# Nanobody variants against Aeropyrum pernix uracil phosphoribosyltransferase

The target was uracil phosphoribosyltransferase, a pyrimidine salvage enzyme from Aeropyrum pernix.

Target sequence: MVAAVRVIGGETPLARYVLKVLRDRTTGFPEFRRYVRIAGSILAVYIAGELGWVEEEVETPLGAKAKELAPAGPVYLVGILGASLPMVEGFASMMPEARIALVAARRVEEPGRLKIEVYYSRLPRMFDGPAVVLDPMLATGKTVAEAVRLARDRGASKVVIGSIIASRQGVEYISSLYGDTPIYTLALDPELDENYFIVPGLGDAGDRALGVEP

The site centred on the target's strand from Y119 to P124, the loop following it, and a neighbouring surface around P74 and R99. The binder was a nanobody that engaged it mainly through CDR3.

Starting design: EVQLVESGGGLVQPGGSLRLSCAASGFTFSSYRMSWVRQAPGKGLEWIGRITSGGSTDYNPSLKSLVTISRDNSKNTLYLQMNSLRAEDTATYYCARTHQWESTEEGKTTEWEEYDYWGQGTTVTVSS

Backbone model:
């Protein structure tokens, strides 16, 4: 069973162009970071349909009135610290009043299992609006699932996931836990390697986005 | 443009009552939590209380018996009712659009209020 997954690469060639740049091993740090930000902006366009809107009337410089839309209330972006930073900024550029919450997690080794520990968070005490969890790489889904749990535990009635590349395994994992949580991604790739990297993927998004590569 | 405009301040005798208003515009008032905060002359800011979008309230324990916060979402207006006023309640009173945050680092939790938009304030003087 697969949660509602929307693969934006099938809906606009611009997403495919962004993926070309990000997947290309020769793309350097400044350009990689820039296109992660652009991916975040594209996600905002598509994820906007999941958010709440109200009609507002505005007066133009001509003195004429027009009915347009505004956010129904607070919108929260939940960034998973690391490579999500440029992505969150790109999303926020499309919705400037969105509030940015942060989660930092690390892998904790235990015999026979992979465990994720959230060691830092900065969250609203209550999510009184929709939450968009942003992570460039939805690989195993474990870190994203923890961020979704934190938002739901704090009252978020609507959570949406945005990623640049999701794995089939990660989507299935999220669906097993949060089947009503939509996933928007530029691409859906078929597998993970032995180190849990998405294949074909784009390598290590954190190293490539933040300028800390060997 | 988000705007918050307080009104209803003035001179009041000890023991008296006063209702302050805060008119909101430029945002969907009914979807945001709001707070009242005051500043006595020469002092720091003191949180009075907050109200959720749904009308649930939470108050500074030292002021709880003296104040009531309410909102009228149809009029985009926040209210502060104050009773049994004392000289120490002399202050400038502000309404603010409020977010409540929690940060956790290595198991240690800190909470705080964030006020992203403020009004200009309305002054209340309690004096005989």
């Amino acid at each position: 069973m697969v949660a509602a997954v929307r693969v934006i690469g099938g809906e606009t060639p611009l997403a495919r162009y962004v993926l070309k740049v990000l997947r290309d091993r020769t793309t350097g740090f400044p350009e990689f970071r820039r296109y992660v930000r652009i991916a975040g902006s594209i996600l905002a366009v598509y994820i906007a349909g999941e958010l709440g809107w109200v009609e507002e009337e505005v007066e133009t410089p001509l003195g004429a009135k027009a009915k347009e839309l505004a956010p129904a209330g607070p919108v929260y972006l939940v960034g998973i610290l690391g490579a999500s930073l440029p992505m969150v900024e790109g999303f926020a550029s499309m919705m400037p009043e969105a509030r940015i919450a942060l989660v930092a997690a690390r892998r904790v080794e235990e015999p026979g299992r992979l465990k994720i520990e959230v060691y830092y968070s900065r969250l609203p005490r209550m999510f009184d609006g929709p939450a968009v969890v942003l992570d460039p790489m939805l690989a195993t889904g474990k870190t994203v699932a923890e961020a979704v749990r934190l938002a739901r535990d704090r009252g978020a009635s609507k959570v949406v996931i945005g990623s640049i590349i999701a794995s089939r395994q990660g989507v299935e994992y999220i669906s097993s836990l949060y089947g009503d949580t939509p996933i928007y991604t530029l691409a859906l790739d078929p597998e993970l390697d032995e180190n849990y990297f998405i294949v074909p993927g784009l390598g290590d998004a954190g190293d490539r986005a933040l300028g800390v590569e060997p | 443009e988000v705007q918050l405009v307080e009104s209803g301040g003035g001179l009041v005798q000890p023991g008296g009552s006063l209702r302050l208003s805060c008119a909101a515009s430029g945002f969907t008032f009914s979807s945001y939590r709001m707070s009242w905060v005051r500043q006595a002359p020469g002092k720091g800011l003191e949180w009075i209380g907050r109200i959720t979008s749904g009308g649930s309230t939470d108050y500074n324990p030292s002021l709880k018996s003296l104040v009531t916060i309410s909102r009228d979402n149809s009029k985009n207006t926040l209210y502060l009712q104050m009773n049994s006023l004392r000289a120490e309640d002399t202050a400038t009173y502000y309404c603010a659009r409020t977010h409540q945050w929690e940060s956790t680092e290595e198991g240690k939790t800190t909470e705080w209020e964030e006020y992203d938009y403020w009004g200009q304030g309305t002054t209340v003087t309690v004096s005989s």

Residues are numbered sequentially along each chain, not by an antibody scheme. All structures and binding outcomes were predicted by a computer model, and none was measured.

## D116W

The binder's D116, in CDR3, formed a salt bridge with target R99. Replacing it with tryptophan made the design far less likely to bind, by the model. No reliable pose emerged, so the cause is uncertain, but the lost charge and added bulk may both have mattered.

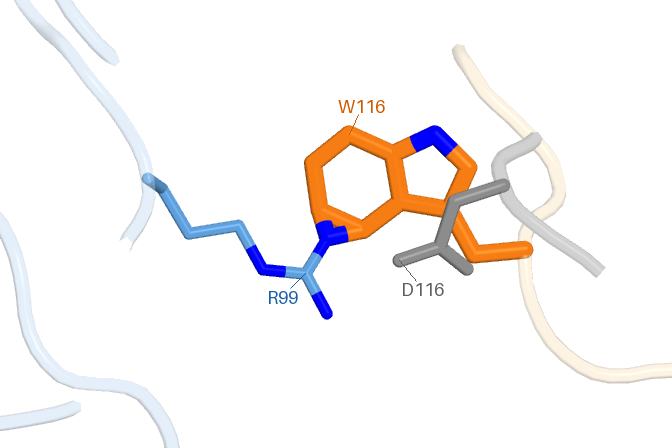
D116W near target R99, with the old side chain gray, the new one orange and the target's residues blue. Here and below, any dashes link polar atoms that lie close in one sampled model; the discussion ignores those that don't recur across predictions.

## H99Y

In CDR3, H99 hydrogen-bonded to target R99 and lay against it. The model rated the tyrosine variant far more likely to bind, and it became the best design so far.

Y99 gave up the hydrogen bond but rested against target P74 and Y76 as well as R99, while binder Y117 gained a hydrogen bond to target E97. The larger ring probably filled this partly nonpolar patch better.

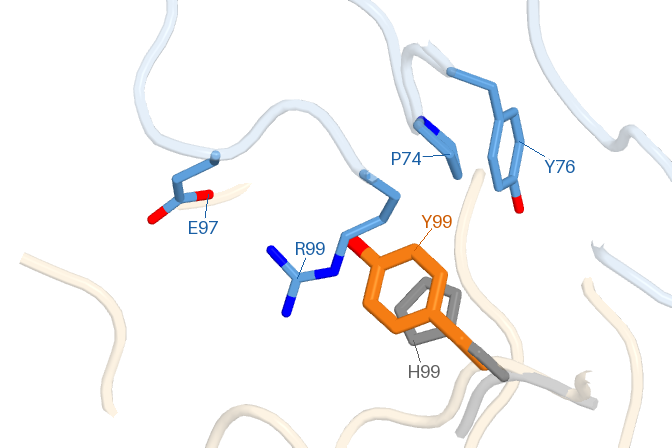
H99Y with target P74, Y76, E97 and R99.

## E105W

Tryptophan replaced CDR3 residue E105, which leaned on target Y120. The predicted likelihood of binding was about the same, and the mutation was not kept. W105 reached target Y119 as well as Y120, a broader contact that brought no evident benefit.

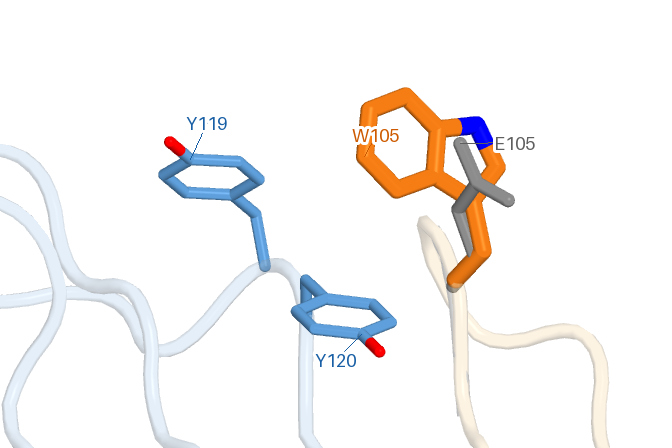
E105W with target Y119 and Y120.

## E105H

The same glutamate beside target Y120 was changed to histidine. The model saw little difference, so E105 stayed. H105 touched only Y120, as the glutamate had, suggesting that the negative charge contributed little here.

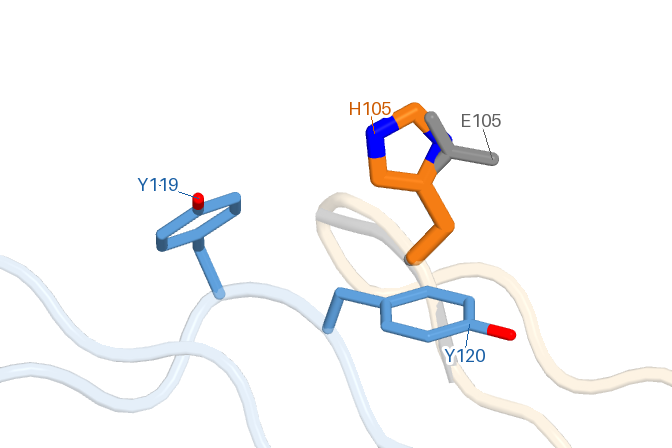
E105H with target Y119 and Y120.

## R33Y

R33, in CDR1, made a salt bridge with target D128. With tyrosine there, binding was predicted to be less likely, and arginine was retained.

Y33 still met D128, through a hydrogen bond and packing, while binder D116 lost its packing against target R99. A neutral hydroxyl was probably a poor substitute for a positive charge opposite the aspartate.

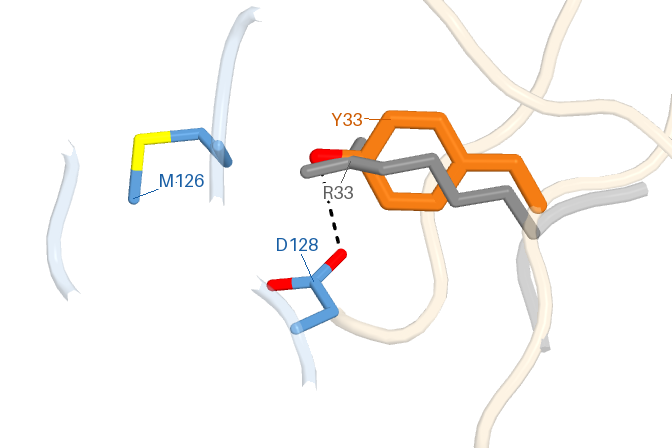
R33Y with target M126 and D128.

## E105Y

E105, still resting on target Y120, was mutated to tyrosine. This variant was slightly more likely to bind, by the model, and was carried forward.

Y105 lay against target Y119 and Y120, and binder E102 lost a salt bridge to target R125. Aromatic packing may have helped, but tryptophan had reached the same two residues without a gain, so the contacts did not explain tyrosine's small edge.

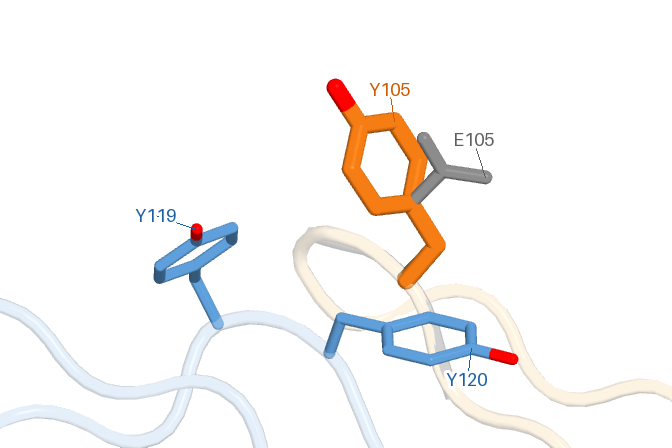
E105Y with target Y119 and Y120.

## Q100L and E111W

Both of these CDR3 residues lay against target R125, with Q100 adding a hydrogen bond between backbones and E111 a salt bridge. Making them leucine and tryptophan left the prediction essentially unchanged, and neither was adopted.

L100 preserved the glutamine's contacts, whereas W111 kept the packing without the salt bridge. Binder E102 regained its bridge to R125, and binder R50 came near that like charge. These gains and losses may have offset one another.

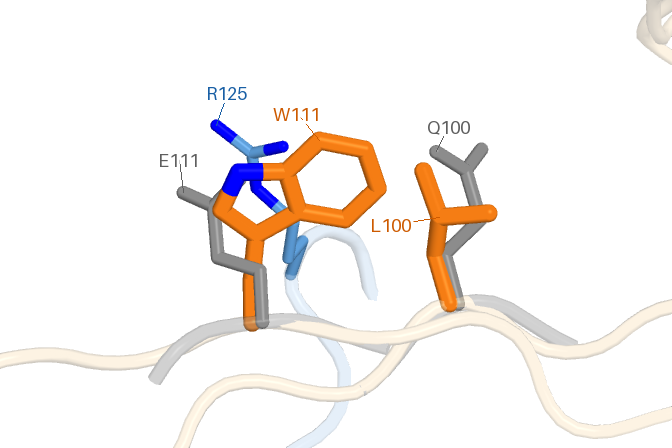
Q100L and E111W with target R125.

## Q100D and Y117I

This variant altered Q100, next to target R125, together with CDR3 residue Y117, which hydrogen-bonded to target E97. The model judged it about as likely to bind as the best design so far, which stayed in place.

D100 held the same contacts with R125, but I117 made no lasting contact with the target. Binder Y99 lost touch with target Y76, and binder R50 again approached R125. The bond to E97 seemed dispensable, at least in this pairing.

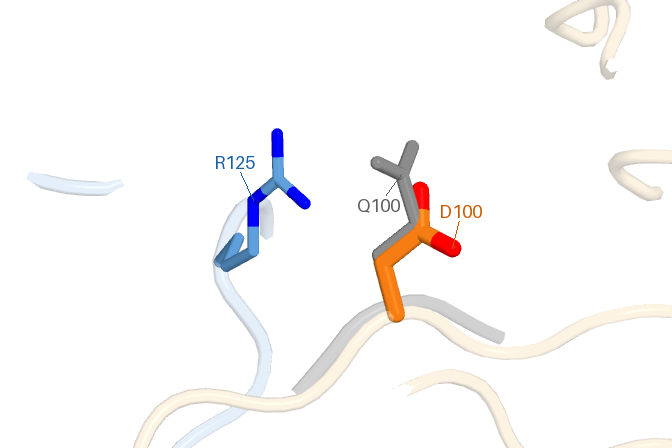
Q100D with target R125.

## Q100E

Q100, with its backbone bond and packing to target R125, was next changed alone to glutamate. Predicted binding hardly moved, and the variant was set aside. E100 added a salt bridge to R125, while binder Y99 lost contact with target Y76. Position 100 appeared to contribute mostly through its backbone, which would account for its tolerance of different side chains.

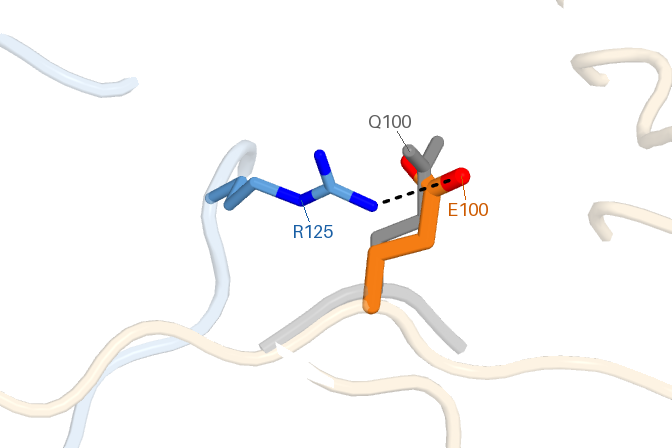
Q100E with target R125.

## Q100E and S103E

Q100E was combined with a mutation of S103, a CDR3 residue that hydrogen-bonded to the backbone of target S121. The pair made binding more likely, by the model, and both joined H99Y and E105Y in the best design so far.

E100 kept the backbone bond and packing with target R125, this time without a salt bridge. E103 exchanged the S121 bond for a hydrogen bond and packing with target Y120. Since Q100E alone had been neutral, the longer reach of E103 was the likelier cause, although the two may have acted together.

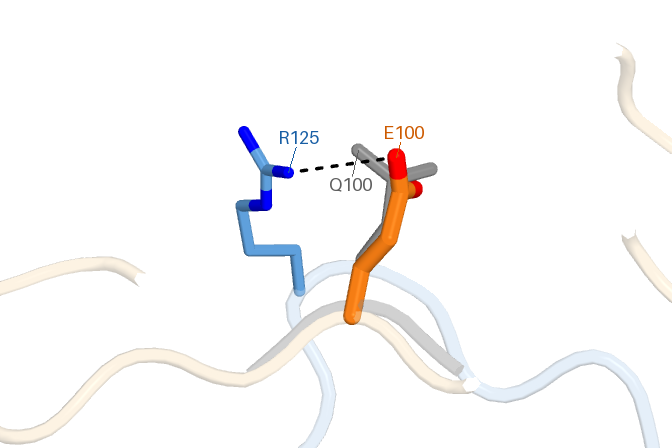
Q100E, from the variant that also carried S103E, with target R125.

## E111D

Binder E111, which lay against target R125 and formed a salt bridge with it, was shortened to aspartate. The modelled chance of binding held steady, and glutamate remained.

D111 kept both contacts, suggesting that either acid could reach. Elsewhere, binder E103 gained a salt bridge to target R122, while binder E100 lost its packing against R125 and binder R50 drew near that arginine.

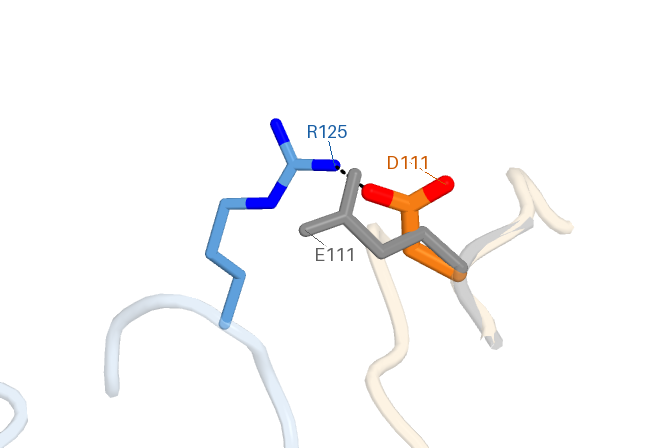
E111D with target R125.

## E114A

E114, in CDR3, formed another salt bridge with target R99. Trimming it to alanine left the design far less likely to bind in the model, and the mutation was dropped. The complex could not be placed with confidence. Together with D116W, the result suggested that the acids around R99 anchored the loop.

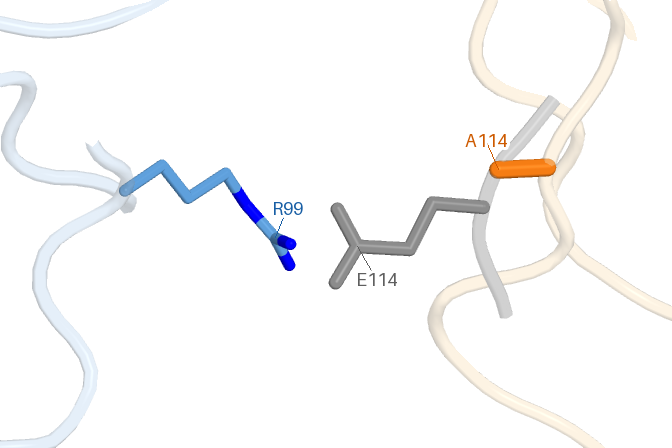
E114A with target R99.

## T28Y

T28, in CDR1, only grazed target V54, P71 and A72. Tyrosine made no appreciable difference to the prediction and was not retained.

Y28 settled against V54 and A72. Binder Y32 and Y99 gained hydrogen bonds to the target's G73 backbone and R99, respectively, and binder W101 reached target Y76. Why these extra contacts yielded nothing was unclear.

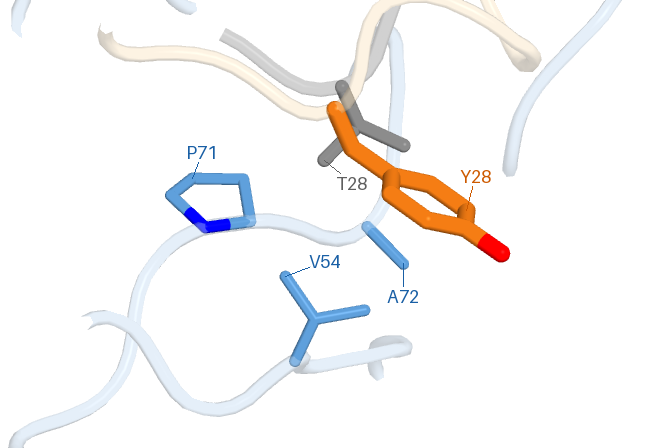
T28Y with target V54, P71 and A72.

## E100Q and W101Y

E100, beside target R125, was returned to glutamine, and tyrosine replaced CDR3 residue W101, which nestled among target R99, I100, A101, R122, L123 and P124. The model found this variant less likely to bind, and it was not taken forward.

Q100 kept the R125 contacts. Y101 hydrogen-bonded to R99 but packed against only L123 and P124, and among other shifts binder D116 lost its salt bridge to R99. Given the tolerance of position 100, the smaller ring was the probable cause, though it was not tested alone.

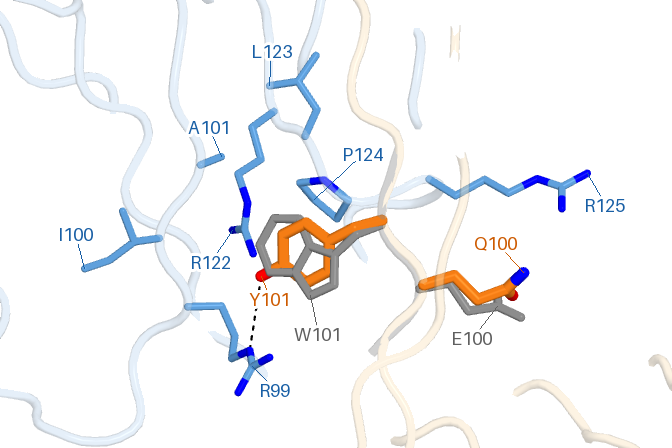
W101Y and E100Q with target R99 to A101 and R122 to R125.

## The final design and what the target favors

The best design overall carried H99Y, Q100E, S103E and E105Y. By the model, it was far more likely to bind than the start, and its interface was predicted with confidence.

Final sequence: EVQLVESGGGLVQPGGSLRLSCAASGFTFSSYRMSWVRQAPGKGLEWIGRITSGGSTDYNPSLKSLVTISRDNSKNTLYLQMNSLRAEDTATYYCARTYEWEETYEGKTTEWEEYDYWGQGTTVTVSS

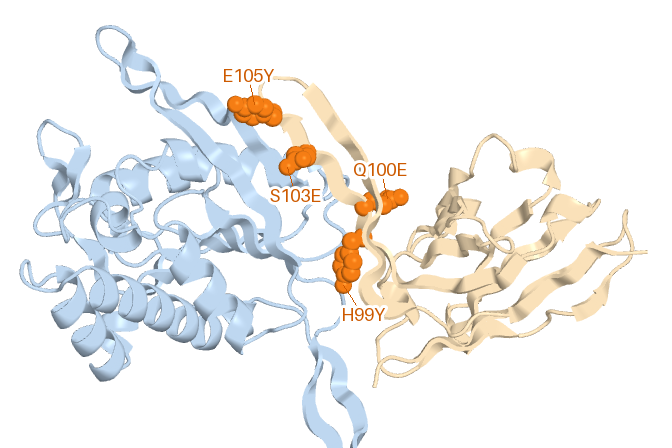
The final complex, with the target pale blue, the binder pale orange and side chains that differ from the start as orange spheres.

The predictions favored a CDR3 that paired its backbone at positions 100, 102, 104 and 106 with target R125, L123, S121 and Y119. Beside this pairing they favored large aromatics: tyrosine at binder position 99, probably tryptophan at 101 and, slightly, tyrosine at 105. Glutamate at 103, reaching target Y120, was preferred in combination with E100.

The model also favored complementary charges, with acids at binder positions 114 and 116 facing target R99 and arginine at 33 facing target D128. The changes to avoid were removing these charges and, probably, shrinking W101. Binder positions 28, 100, 111 and 117 tolerated the substitutions tried, and extra contacts alone did not reliably raise predicted binding.